Our target was a bacterial Mth938-like domain-containing protein: MATLELDENQAGYQIRAFKPGLIQVNDITFTQSIIISPDQLIENWAPQTAAALSAHALQLAVALKPDILLIGTGATHVFLPVEIYGELINQGIGVEIMDTSAACRTYNVLSAENRRVVAALIIQ

We began with this nanobody: QVQLQESGGGLVQPGGSLRLSCAASGSILSIPLMGWYRQAPGKQREQVATITNNGRTKYADSVKGRFTISRDNAKNTVYLQMNSLKPEDTAVYYCNADSPVDDGGFEESWGQGTQVTVSS

Every structure and every effect of a sequence change described here came from computer prediction rather than measurement. Residues are numbered sequentially along each chain, not by an antibody scheme.

The nanobody sat against the target's strands. In CDR1, Pro32 touched target Gln24 and Thr29, and Leu33 touched Leu22. In CDR2, Thr52 rested on Thr29, Asn53 hydrogen-bonded to Thr29 and the Asp27 backbone, Asn54 bonded to the Thr29 backbone, and Arg56 formed a salt bridge with Glu43. CDR3 covered target Arg16 through Lys19, where binder Asp98 made another salt bridge.

## Mutant 1

Let's start in CDR3, with P100V/G104V. Pro100 lay against target Arg16, and Gly104 shared a backbone hydrogen bond with Phe18. Predicted affinity was higher, and this became the working design. Val100 now reached Ala17 and Gln24 too, while Val104 kept the bond and added target Ala17 and Arg105. Small branched side chains probably covered more surface, though we can't divide the credit.

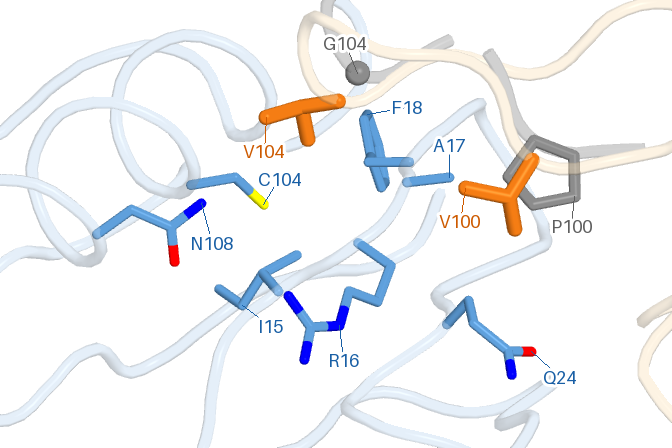
P100V/G104V near target Arg16, Ala17 and Phe18, with old side chains gray, new ones orange and target residues blue. Each close-up shows one of several predicted models, with close polar atoms joined by dashes; some don't hold up in repeat predictions, and the text doesn't count them.

## Mutant 2

Next came P32A/V104G/F106I. Pro32 touched target Gln24 and Thr29, Val104 held the contacts just described, and Phe106 covered Ala17, Phe18, Lys19 and Leu22. The mutant was predicted to bind more tightly, so we carried all three replacements forward.

Ala32 stayed on Thr29 and gained a hydrogen bond to it through its backbone, plausibly using the amide hydrogen that proline lacks. Ile106 kept all but Leu22, and binder Asn54 picked up Ile28. The restored Gly104 only grazed the target, so valine there was evidently dispensable.

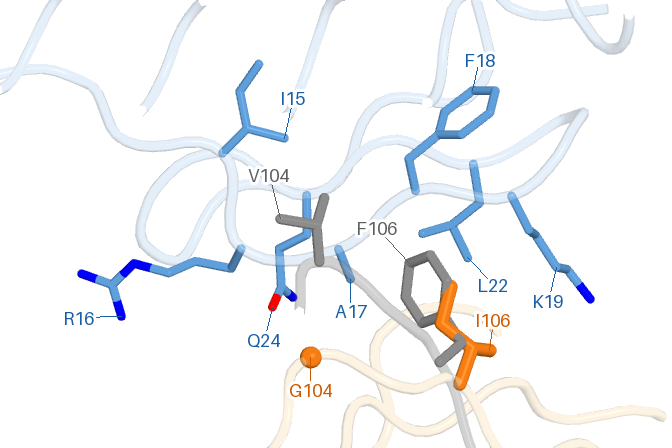
V104G/F106I beside target Arg16, Ala17, Phe18 and Lys19.

## Mutant 3

In S30N/K58N, the old CDR1 serine had no lasting contact, while Lys58 in CDR2 hydrogen-bonded to the backbone of target Thr31. Predicted affinity was essentially unchanged, and we kept the working design. Neither asparagine engaged the target, suggesting that the lysine's bond contributed little.

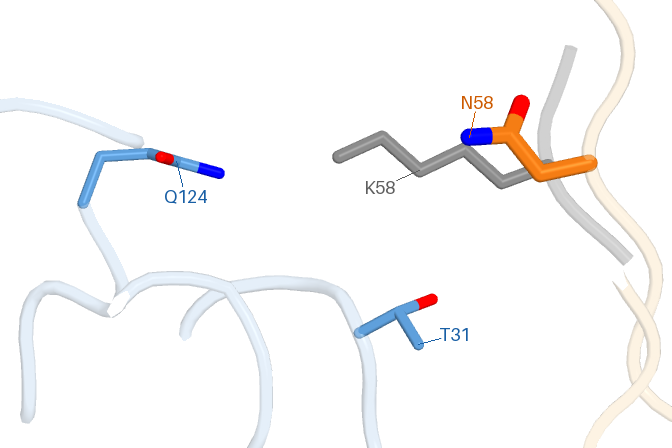
K58N near target Thr31 and Gln124.

## Mutant 4

I28T/S30N/K58N repeated that pair and added a replacement at binder Ile28, which made no steady contact. Again the complex was predicted to be about as stable, and nothing was retained. Asn30 brushed target Gln24, Ala32 gained Leu22, and a salt bridge from binder Glu108 to Lys19 disappeared. These shifts were apparently minor or offsetting.

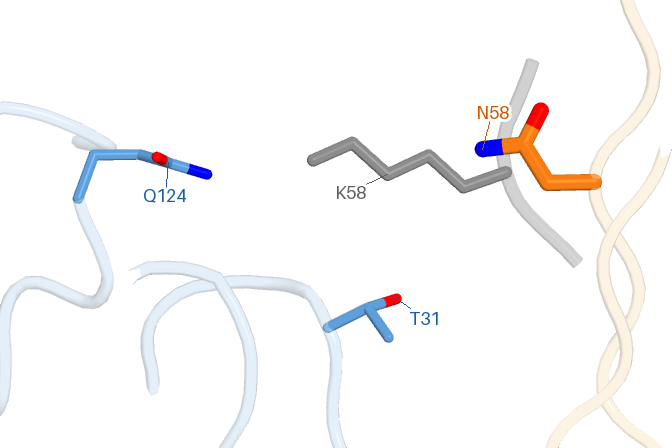
K58N with target Thr31 and Gln124.

## Mutant 5

Now consider T50Y/I106L. Thr50 in CDR2 had no regular partner, and Ile106 lay on target Ala17, Phe18 and Lys19. This pair was predicted to destabilize the complex greatly, and we dropped it. The nanobody could not be placed reliably, leaving no contacts to read. Tyrosine may have crowded its neighbors, or leucine's different branching may have fitted poorly.

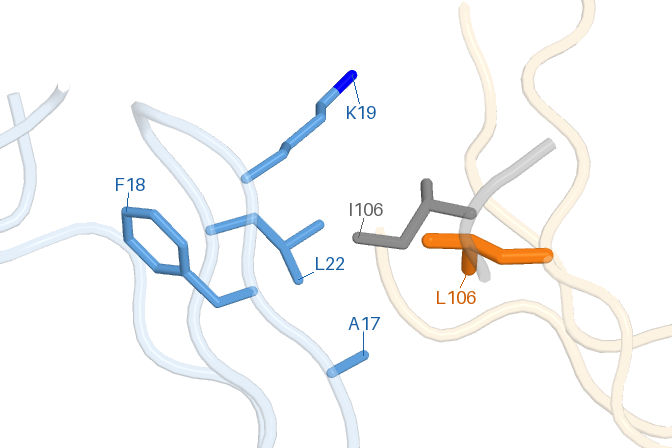
I106L laid onto the earlier design's pose, beside target Ala17, Phe18 and Lys19.

## Mutant 6

A32Y/E108L altered the alanine on target Thr29 and the CDR3 glutamate paired with Lys19. Predicted affinity was far lower, with no dependable binding arrangement. Since Glu108's bridge had vanished harmlessly in mutant 4, the likelier problem was a large ring in alanine's small space.

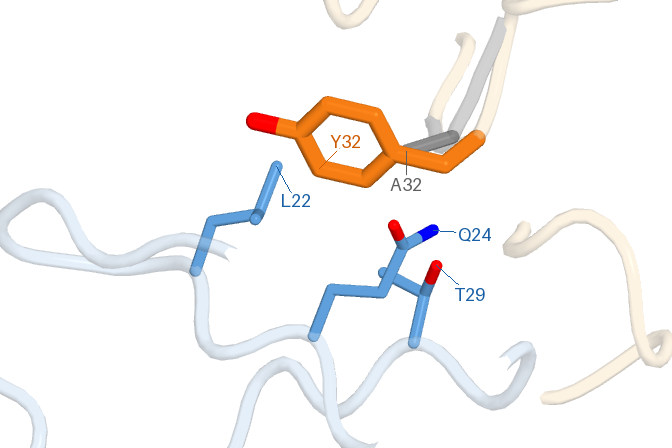
A32Y laid onto the earlier design's pose, near target Leu22, Gln24 and Thr29.

## Mutant 7

With A32L/L33S we stayed in CDR1, where Ala32 met target Thr29 and Leu33 rested on Leu22 and Thr31. The mutant was predicted to bind much more weakly, and its position was uncertain. Extra bulk at 32 could again have interfered, while serine would give up leucine's hydrophobic cover.

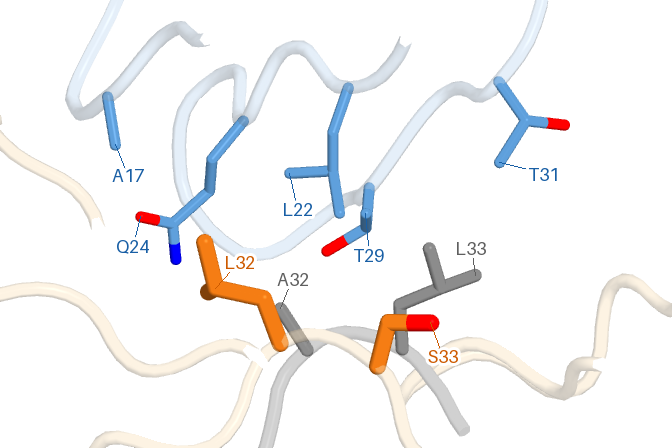
A32L/L33S near target Leu22, Thr29 and Thr31.

## Mutant 8

N54Y/D98P involved two loops. Asn54 touched target Ile28 and bonded to the Thr29 backbone; Asp98 paired with Lys19 and touched Leu22. The replacements were predicted to destabilize the complex severely, and no trustworthy model emerged. Proline removes the charge and constrains the backbone, and tyrosine is much larger than asparagine, so either might have been responsible.

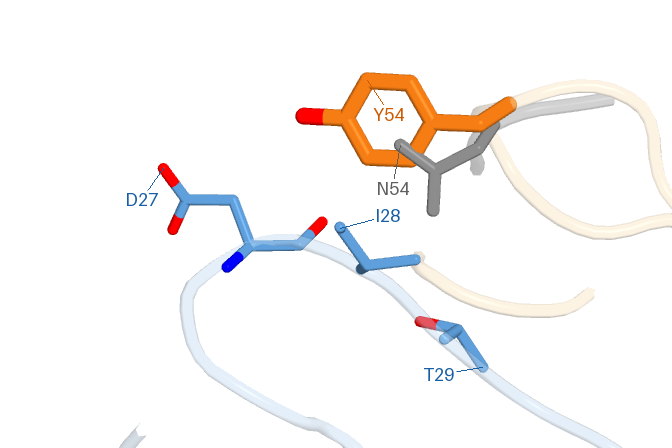
N54Y laid onto the earlier design's pose, beside target Asp27, Ile28 and Thr29.

## Mutant 9

Within CDR2, T52Y/R56G changed the threonine resting on target Thr29 and the arginine paired with Glu43. Predicted affinity fell sharply, without a well-defined placement. Glycine cannot make that salt bridge, and tyrosine may not have fitted against the strand.

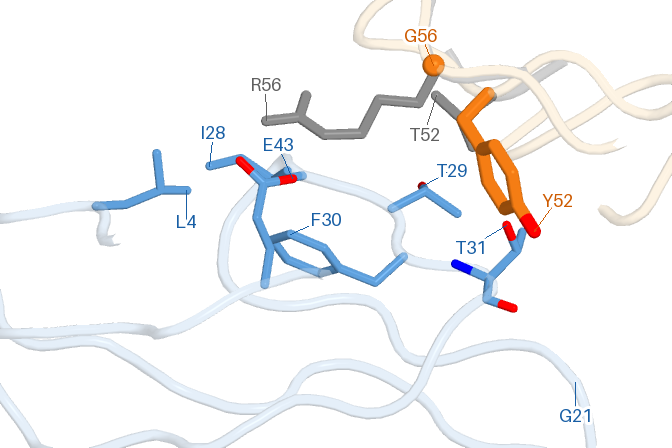
T52Y/R56G laid onto the earlier design's pose, near target Thr29, Phe30 and Glu43.

## Mutant 10

N54L/I106L revisited Asn54, on target Ile28 and Thr29, and Ile106, on Ala17 through Lys19. Binding was predicted to be far weaker, and the docking was again unresolved. Sharing I106L with mutant 5 put that replacement under suspicion, but it was never tested alone.

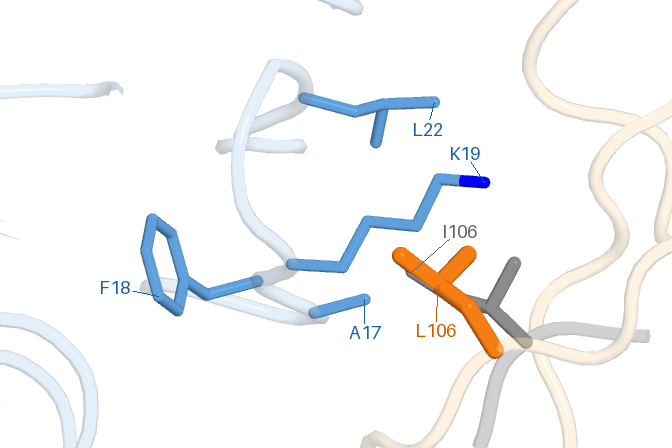
I106L beside target Ala17, Phe18, Lys19 and Leu22.

## Mutant 11

In L29D/S30N/N54H, neither CDR1 residue had a steady partner, while Asn54 held target Ile28 and Thr29. Predicted affinity hardly moved, so the working design from mutant 2 stood. Asp29 made no lasting contact, and Asn30 skimmed target Arg16. His54 lost the hydrogen bond but lay against Asp27 and Ile28, which perhaps compensated.

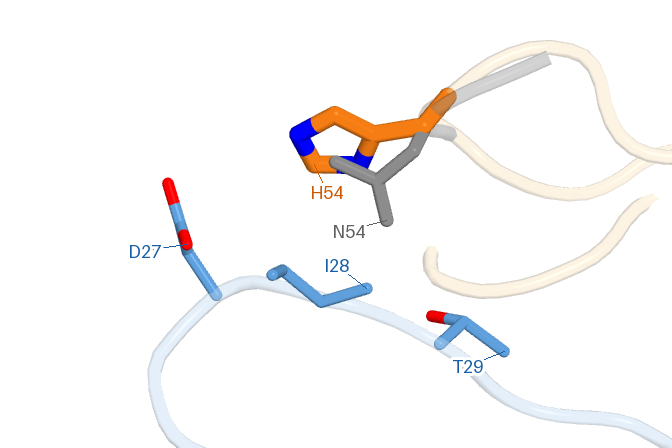
N54H beside target Asp27, Ile28 and Thr29.

## Mutant 12

N54H/R56G replaced that same asparagine along with the arginine bridging to target Glu43. It was predicted to bind more weakly, and we set it aside. His54 touched only Ile28, and Gly56 lost hold of the target. Because histidine had been tolerated in mutant 11, the missing salt bridge was the more probable cause.

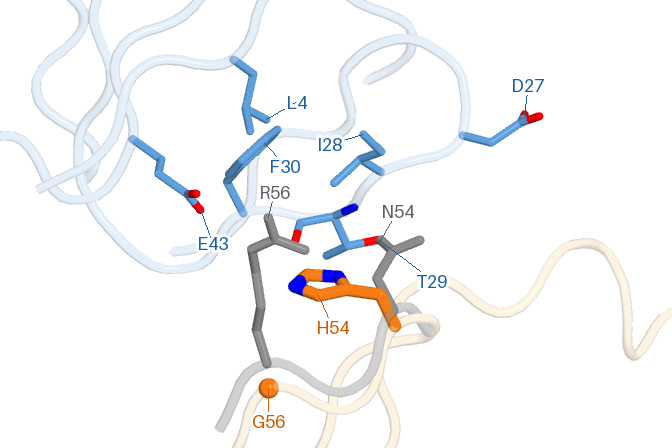
N54H/R56G near target Asp27, Ile28 and Glu43.

## Mutant 13

V101L/G105T changed two CDR3 residues, neither in steady contact with the target. This pair was predicted to stabilize the complex and entered the working design. Leu101 just grazed target Arg16, and Thr105 found no partner, so contacts don't explain the gain. An effect on loop shape is one possibility.

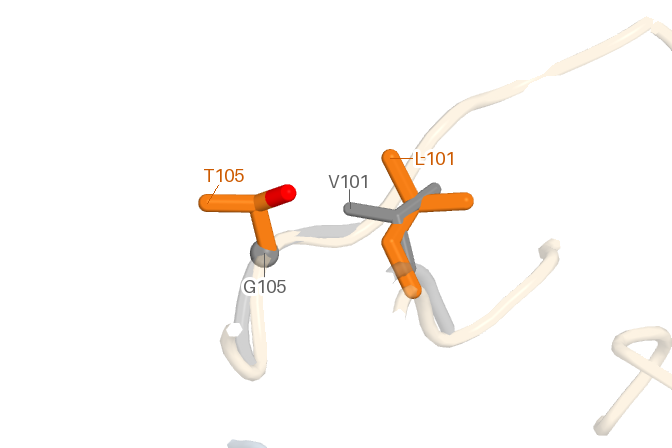
V101L/G105T, with no target residue close enough to be drawn.

## Mutant 14

On that background came N54Q/D98T, at the asparagine bonded to target Thr29 and the aspartate paired with Lys19. Predicted affinity was much lower, and we discarded the pair. Gln54 kept Ile28 and bonded to the backbones of both Asp27 and Thr29, whereas Thr98 kept Leu22 but lost the salt bridge. That pointed toward the missing charge, without proving it.

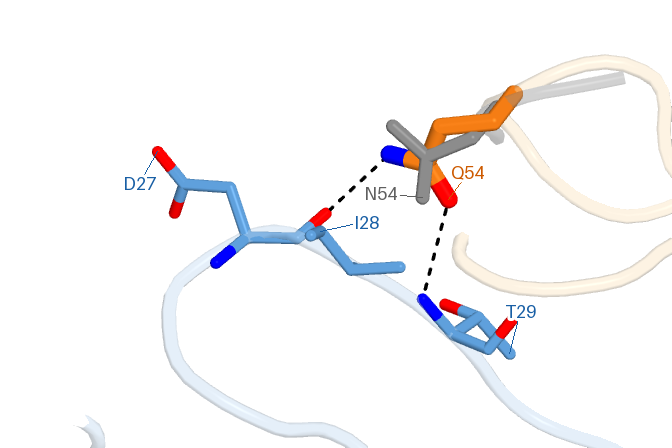
N54Q beside target Asp27, Ile28 and Thr29.

## Mutant 15

T52I/N54Y altered two CDR2 residues facing target Thr29, with Asn54 also touching Ile28. The mutant was predicted to bind far more weakly. Ile52 still met Thr29, but Tyr54 lost both partners and only brushed Asp27. Histidine had managed without the hydrogen bond, so tyrosine's size or the lost hydroxyl at 52 seemed likelier explanations.

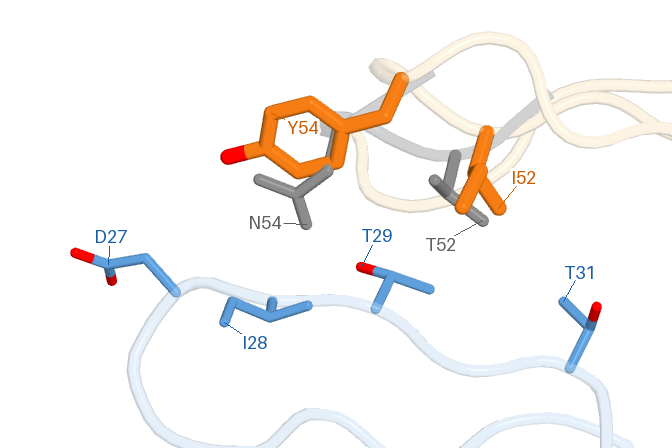
T52I/N54Y near target Asp27, Ile28, Thr29 and Thr31.

## What the target wanted

The best design was mutant 13, carrying P32A/P100V/V101L/G105T/F106I: QVQLQESGGGLVQPGGSLRLSCAASGSILSIALMGWYRQAPGKQREQVATITNNGRTKYADSVKGRFTISRDNAKNTVYLQMNSLKPEDTAVYYCNADSVLDDGTIEESWGQGTQVTVSS

Its predicted affinity was far higher than at the start, though confidence in the modelled interface was only moderate.

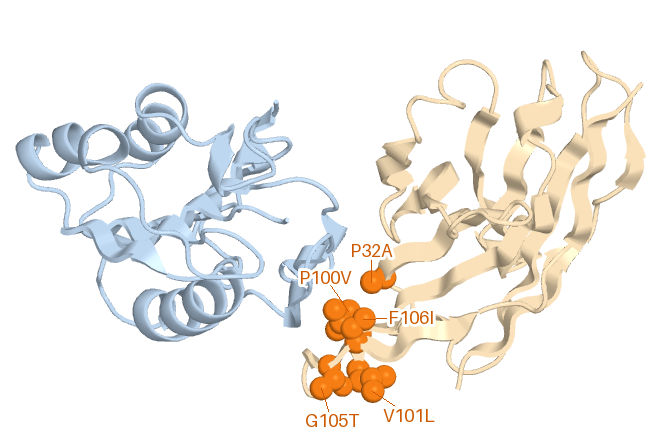
The final complex, with the target pale blue, the binder pale orange and side chains that differ from the start as orange spheres.

So what should you take away, remembering that replacements always came in groups? Around target Thr29, the predictions favored a small Ala32 with its backbone free to bond, a compact Thr52, and hydrogen-bonding Asn53 and Asn54, with histidine tolerated at 54. Over target Ala17 through Leu22, they favored hydrophobic Leu33, Val100 and Ile106. They also favored complementary charges: Arg56 for target Glu43, and Asp98 for Lys19.

Binder positions 28, 29, 30 and 58 looked permissive, while Leu101 and Thr105 helped as a pair despite little contact. The predictions argued against losing either of those charges, adding bulk at 32 or 52, or introducing tyrosine at 54, and they cast doubt on leucine at 106.